A lysine on a strand of the target offers a positive charge beside a stretch of small and hydrophobic residues, and the binder lays two helices across this surface. The target is the transferrin-binding protein B C-lobe/N-lobe beta-barrel domain-containing protein of Moraxella lacunata, possibly just one domain of it, and the binder is a 92-residue miniprotein. All structures and binding outcomes described here are computed, not measured.

Target sequence: MVSYDGSSLYVHDNNIKVGAGSKFSVNFDQKTLTGTVAGVDLPNELIKLSATIKGNTFSGTQQNDKINIRTEGAFYGKNASELSGVFASDDGAVKGAYGARKQ

Starting binder sequence: MSKLEKYQKEFPEVFESEEELRNKFREAVKNAKNEKEARKAVSKVVSEEMDIINAFMGKEDNPPFGMEGVEILEEIAEKIGFKVLEEWKKSQ

Modelled complex:
Amino acid sequence: MVSYDGSSLYVHDNNIKVGAGSKFSVNFDQKTLTGTVAGVDLPNELIKLSATIKGNTFSGTQQNDKINIRTEGAFYGKNASELSGVFASDDGAVKGAYGARKQ
Amino acid sequence: MSKLEKYQKEFPEVFESEEELRNKFREAVKNAKNEKEARKAVSKVVSEEMDIINAFMGKEDNPPFGMEGVEILEEIAEKIGFKVLEEWKKSQ
């Protein structure tokens, strides 16, 4: 299990959030990635992300309450030192990007 | 040099200059009738830039875009988009 910490920028219903924290747990043996994007202005609201790894890319969908959030991205740098990607909700209300560094 | 400036110099066909982005935001807000409309216009430009940068990252294996992609987007939003929004507010 490998941890990544970083940032994100997202648009929620025409409001821009800059510098929301992102955190990821990656299991390269099981080829799984889970993550969260923090809603700085909304306590108890976390955007939950889940993906399967194929090669150096990953993609997946995670149910967040009543909506599904799709994410996709890739690992970058030597020994997958960084990752980045995007996410969007199926209702079109949330869209964002993230980047994180291996801890 | 900022991350946006660095990448604009290396990939000018993908990344716009600060001045080009500033003009894009200004054009987007110029007919806004209130702050809500202006914020919506700024958000739309940021969303479009997110699409452009994401498409480039999906096609280019090098350079390494890890954290730099989101950092460029944050720069576009904070240093350019929000500044144009404040400029618009002062002109009302």

That lysine is the target's Lys95, which forms a salt bridge with Asp51 on the binder's third helix. The same helix runs past the target's Asn14, Ile16, Gly96 and Ala97. The fourth helix covers the target's strand residues Ser7 to Leu9 and Tyr98 to Arg101, and extends to Val18.

The first step puts threonine in place of Phe65, in a binder loop, and predicted affinity increases. Phenylalanine only grazes the target's Tyr76, whereas threonine rests against it. The smaller side chain may let the loop settle more comfortably. Elsewhere, the binder's Met50 gains contact with the target's Leu9. Thr65 is carried forward.

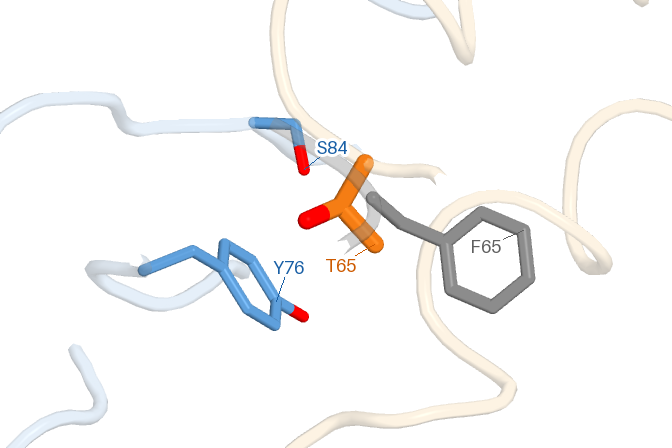
Threonine in place of Phe65 near the target's Tyr76 and Ser84, with the old side chain gray, the new one orange and target residues blue. Only one of the repeated predictions is pictured each time, with dashes for its possible hydrogen bonds; some don't hold up in repeat predictions, and the text doesn't count them.

Lysine in place of Ala55, on the third helix, is expected to reduce affinity sharply. Neither residue makes steady contact with the target. The gain between the binder's Met50 and the target's Leu9 is undone, but the contacts do not explain so large an effect. Alanine stays.

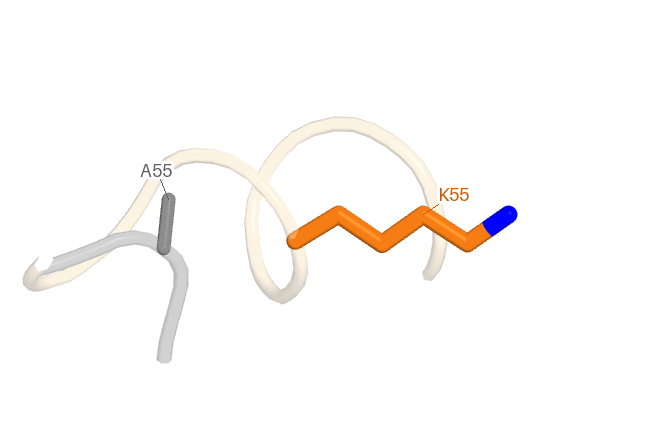
Lysine in place of Ala55, with no target residue near enough to draw.

The next step combines alanine in place of Ser43 with serine in place of Met67, and is predicted to be harmful. On the third helix, Ala43 still touches the target's Val11, Asn14 and Ile16 but cannot make serine's hydrogen bond to Asn14. On the fourth, Ser67 keeps a backbone hydrogen bond to the target's Glu82 but falls short of Ala100 and Arg101, which methionine reaches. Either loss could matter, and the pair is dropped.

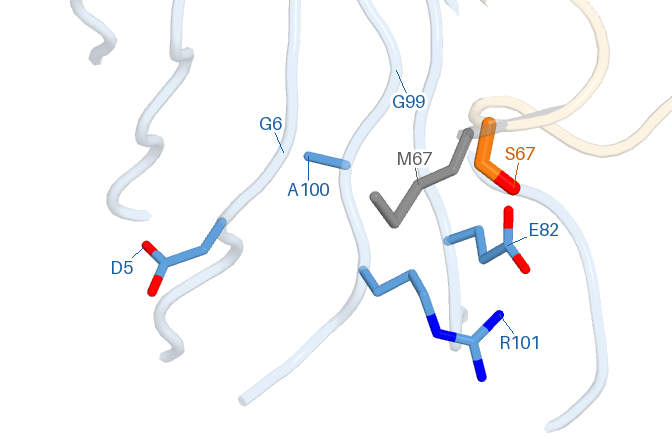
Serine in place of Met67, with the target's Gly6, Glu82, Ala100 and Arg101.

With lysine in place of Met50 and leucine in place of Ala77, predicted affinity decreases steeply, and the binder can no longer be placed on the target with confidence. Met50 normally lies among the target's Leu9, Tyr10, Lys95, Gly96 and Ala97, while Ala77, on the fourth helix, just brushes Leu9 and Ile16. Burying a charge near Lys95 could be costly, as could crowding from the leucine. Neither mutation is kept.

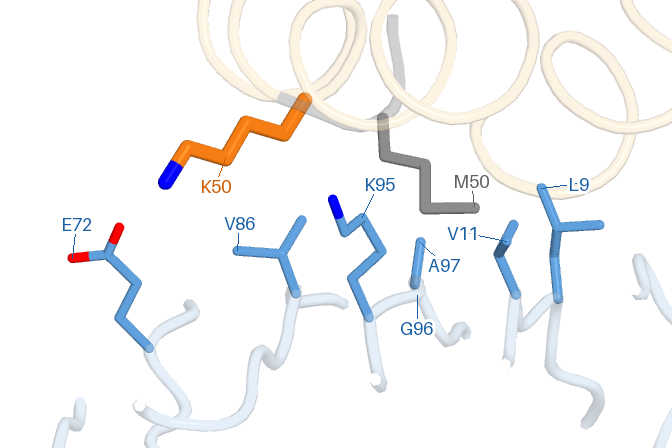
Lysine in place of Met50, among the target's Leu9, Val11, Lys95, Gly96 and Ala97.

Alanine in place of Ser43, this time with leucine in place of Phe82, is expected to enhance affinity. Ala43 again trades away the hydrogen bond to the target's Asn14 while staying against Val11, Asn14 and Ile16. Leu82, on the fourth helix, meets Ile16 as phenylalanine does. Aliphatic side chains plausibly suit this hydrophobic patch, though the credit cannot be divided. The result also casts suspicion on Ser67 in the earlier pairing. Both mutations join Thr65 in the best design so far.

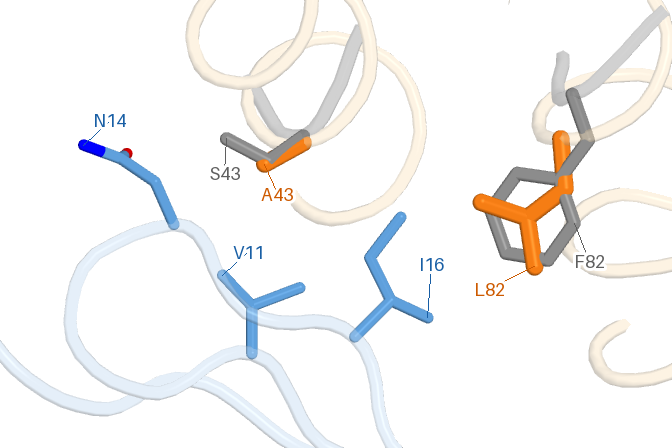
Alanine in place of Ser43 and leucine in place of Phe82, beside the target's Val11, Asn14 and Ile16.

Lysine in place of Glu10, on the binder's first helix, is predicted to be harmless. Neither side chain has lasting contact with the target, which probably explains why reversing the charge matters so little. With nothing gained, glutamate stays.

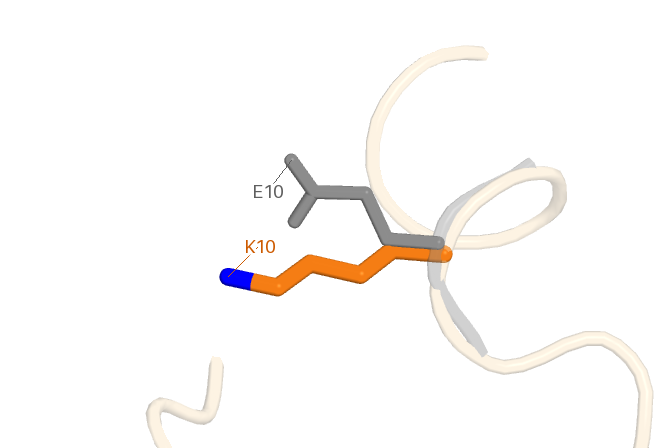
Lysine in place of Glu10, with no target residue close enough to show.

Proline in place of Glu16, in a binder loop, is expected to reduce affinity. This position is also away from the interface, yet the binder's Ala43 loses the target's Ile16, Val46 loses Val11, and Ser47 loses its backbone hydrogen bond to Lys95. Proline restricts the backbone and may shift the third helix indirectly. It is not adopted.

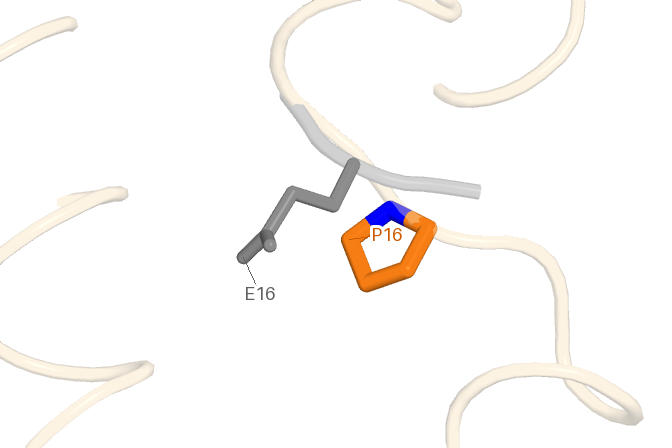
Proline in place of Glu16, with no target residue within drawing range.

With methionine in place of Leu73, on the fourth helix, predicted affinity is essentially unchanged. Both residues lie against the target's Leu9, so either hydrophobic shape appears adequate. Leucine is retained.

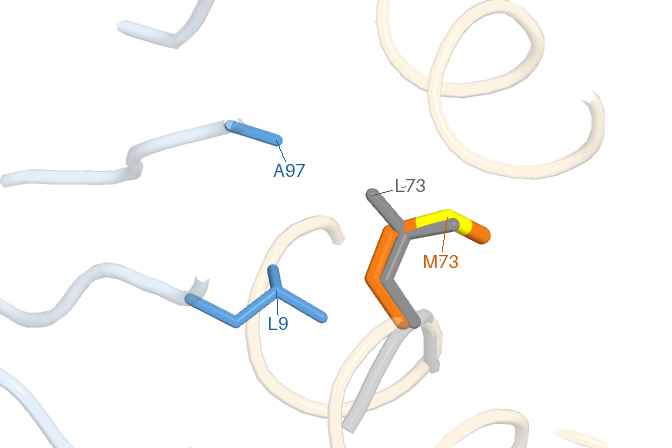
Methionine in place of Leu73, near the target's Leu9 and Ala97.

Histidine in place of Met50 is predicted to be very harmful. The ring keeps the target's Gly96 and Ala97 and picks up Val86, but gives up Leu9, Tyr10 and Lys95. Glycine and alanine leave a shallow hollow that flexible, nonpolar methionine seems to fill better than a rigid, polar ring. This single mutation shows the position is sensitive in its own right, and Met50 stays.

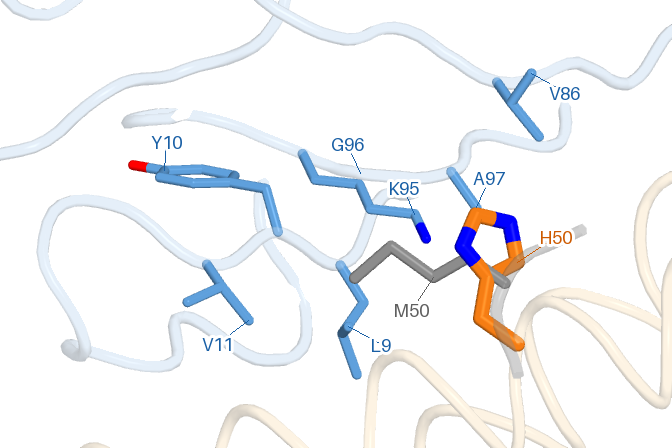
Histidine in place of Met50, with the target's Leu9, Tyr10, Val86, Lys95, Gly96 and Ala97.

Isoleucine in place of Val46, on the third helix, is expected to leave affinity about the same. It touches the target's Val11 and Ile16 just as valine does, so the extra carbon seems to fit without finding a new partner. Valine remains.

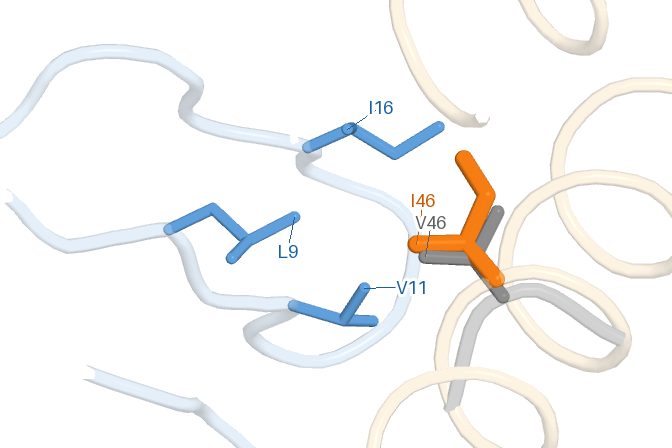
Isoleucine in place of Val46, near the target's Leu9, Val11 and Ile16.

Isoleucine in place of Glu74, on the fourth helix, is predicted to be harmless. Glutamate forms hydrogen bonds with the target's Ser7 and the backbone of Gly19, and leans on Val18. Isoleucine keeps only the Val18 contact. Those bonds therefore look dispensable, perhaps because water competes for them or because hydrophobic contact compensates. The best design so far keeps glutamate.

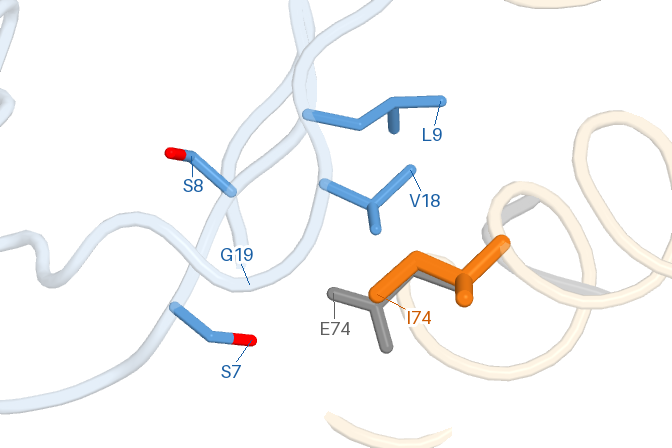
Isoleucine in place of Glu74, with the target's Ser7, Val18 and Gly19.

With tryptophan in place of Ser47, on the third helix, predicted affinity decreases greatly. Serine sits against the target's Lys95 and bonds to it through the binder's backbone. Tryptophan spreads over Val11, Lys95 and Gly96, but that hydrogen bond disappears, and the neighboring Ala43 and Val46 lose the target's Ile16 and Val11, respectively. The bulky ring probably holds the helix away from the sheet. Serine stays.

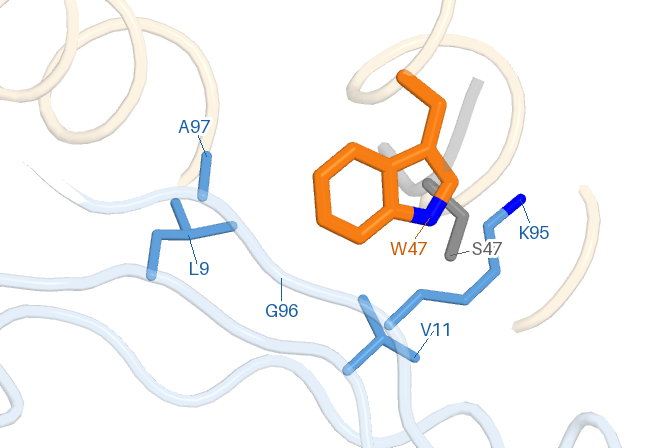
Tryptophan in place of Ser47, beside the target's Val11, Lys95 and Gly96.

Aspartate in place of Val70, on the fourth helix, is expected to reduce affinity severely. Valine bridges two target strands, touching Ser7 and Ser8 on one and Tyr98 and Gly99 on the other. Aspartate holds only the latter strand. As the two residues are similar in size, the likely cost is a charge shielded from water with no partner to balance it. Valine is kept.

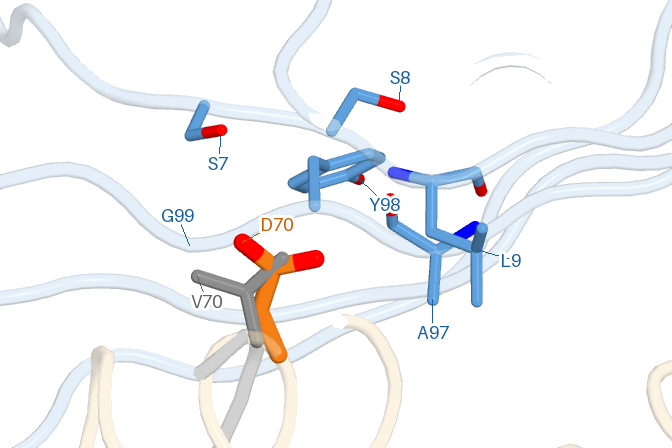
Aspartate in place of Val70, among the target's Ser7, Ser8, Tyr98 and Gly99.

Asparagine in place of Met57 together with lysine in place of Thr65, both loop positions, is predicted to be harmful. Methionine lies across the target's Thr57, Glu72, Gly73 and Ala74, whereas the shorter, polar asparagine leaves that patch and only skims Tyr76 and Ser84. Lys65 touches the target's Tyr76, while threonine in this design just grazes Glu82. Losing methionine's coverage is a plausible but unproven cause, and both mutations are discarded.

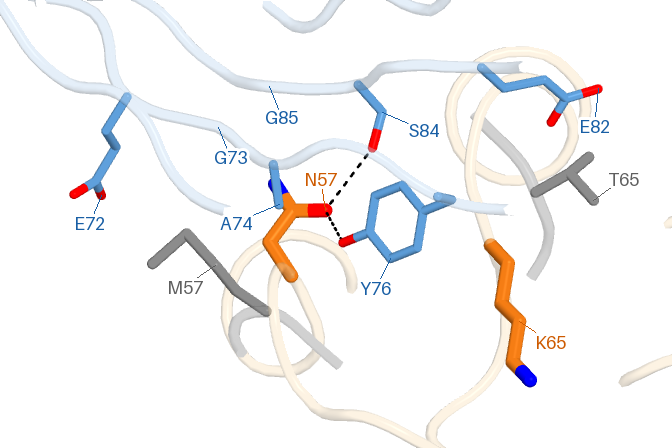
Asparagine in place of Met57 and lysine in place of Thr65, near the target's Glu72, Gly73, Ala74, Tyr76 and Ser84.

With threonine in place of Ser2 and proline in place of Glu16, predicted affinity decreases. Neither loop position touches the target steadily, before or after. As with proline alone, the binder's Val46 loses the target's Val11 and Ser47 loses its backbone bond to Lys95. Proline could account for the result, and threonine offers no evident rescue. Neither is carried forward.

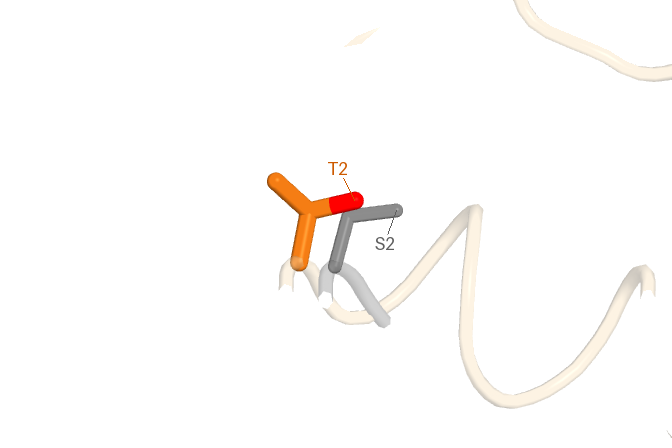
Threonine in place of Ser2, with no target residue near enough to appear.

Tyrosine in place of Phe56, on the third helix, combined with tryptophan in place of Glu74 is expected to reduce affinity by a wide margin. Tyr56 loses phenylalanine's faint contact with the target's Tyr76. Trp74 covers the target's Ser7, Leu9, Val18 and Gly19, swapping glutamate's hydrogen bonds for one to the backbone of Ser8, while the third helix loses several contacts. Since isoleucine is tolerated at 74, bulk is a likelier problem than lost charge, though the tyrosine may be responsible. The pair is set aside.

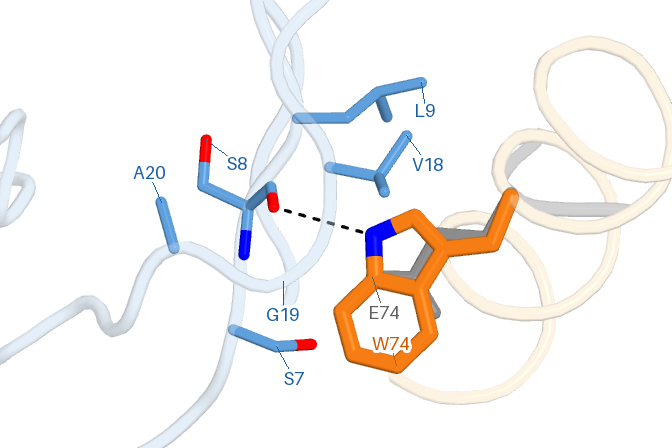
Tryptophan in place of Glu74, with the target's Ser7, Ser8, Leu9, Val18 and Gly19.

Methionine in place of Ser47 is predicted to be harmful, though less so than tryptophan. It reaches the target's Val11 and stays against Lys95, but again the backbone hydrogen bond goes, and the binder's Ala43 and Val46 lose the same partners. Both results suggest there is room for only a small residue, so serine remains.

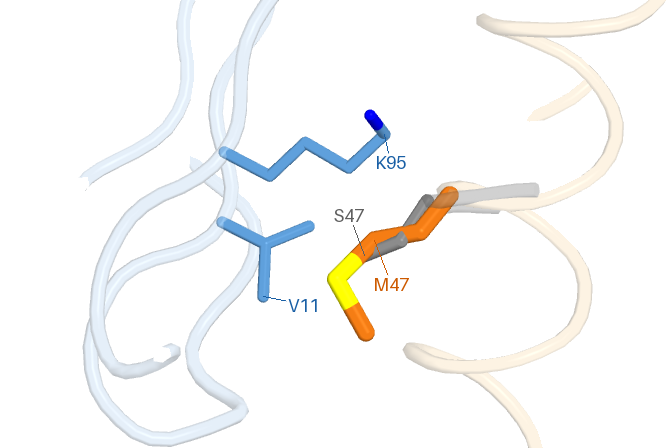
Methionine in place of Ser47, near the target's Val11 and Lys95.

With histidine in place of Met67 and aspartate in place of Glu74, predicted affinity decreases. His67 preserves the backbone bond to the target's Glu82 and the contact with Arg101, but loses Gly6 and Ala100. The shorter Asp74 touches the target's Val18 without bonding to Ser7 or Gly19. Isoleucine sheds those bonds at no apparent cost, which points toward position 67, although aspartate's charge could also be poorly placed. Neither mutation is kept.

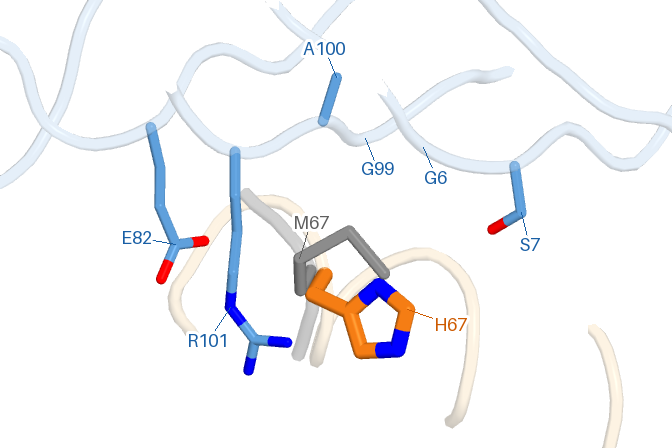
Histidine in place of Met67, with the target's Gly6, Glu82, Ala100 and Arg101.

Methionine in place of Glu78, on the fourth helix, leaves predicted affinity much as it is. Both side chains rest on the target's Val18, suggesting that this contact does not depend on charge. Glutamate stays.

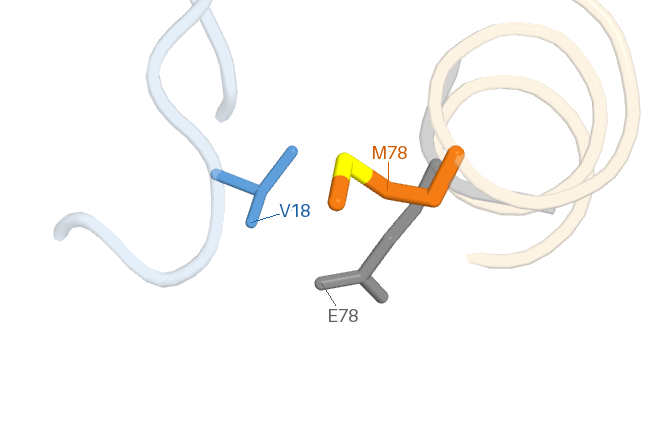
Methionine in place of Glu78, beside the target's Val18.

The best design overall carries threonine in place of Phe65, alanine in place of Ser43 and leucine in place of Phe82. Its predicted affinity is much higher than that of the starting binder, and its interface is modelled with confidence.

Final binder sequence: MSKLEKYQKEFPEVFESEEELRNKFREAVKNAKNEKEARKAVAKVVSEEMDIINAFMGKEDNPPTGMEGVEILEEIAEKIGLKVLEEWKKSQ

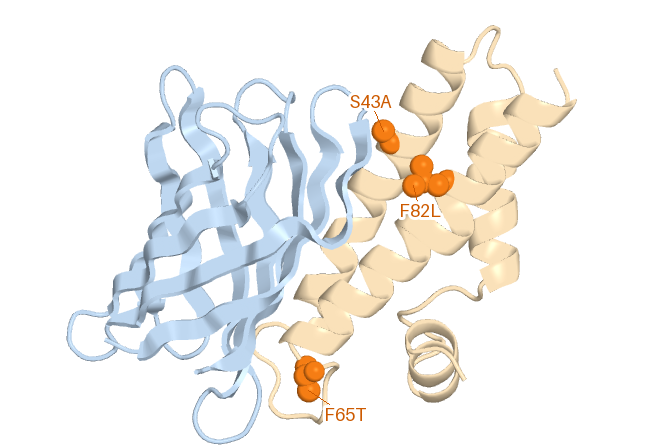
The whole final complex, with the target pale blue, the binder pale orange and side chains that differ from the start as orange spheres.

Against this target, the predictions favor closely fitting nonpolar side chains over the sheet. The clearest cases are the binder's Met50, in the hollow by the target's Leu9, Gly96 and Ala97, and Val70, between Ser8 and Tyr98. Binder position 47 does best small, next to the target's Lys95, whose salt bridge with Asp51 persists but is never tested directly. Long, flexible methionines also appear useful at binder positions 57 and 67, although that evidence comes only from paired mutations.

Around the target's Val11 and Ile16, the predictions favor Ala43 and Leu82 together, with valine or isoleucine at 46. Threonine is preferred to phenylalanine at binder position 65. There is more freedom at 73, where leucine or methionine serves, and at 74 and 78, where isoleucine and methionine respectively can replace glutamate over the target's Val18.

The changes to avoid, by these predictions, are polar or charged residues like those tried at 50 and 70, bulk at 47 and possibly at 74, lysine at 55 and proline at 16. Those last two show that a position need not touch the target to affect predicted affinity, just as tryptophan at 47 shows that a side chain can touch more of it and fare worse.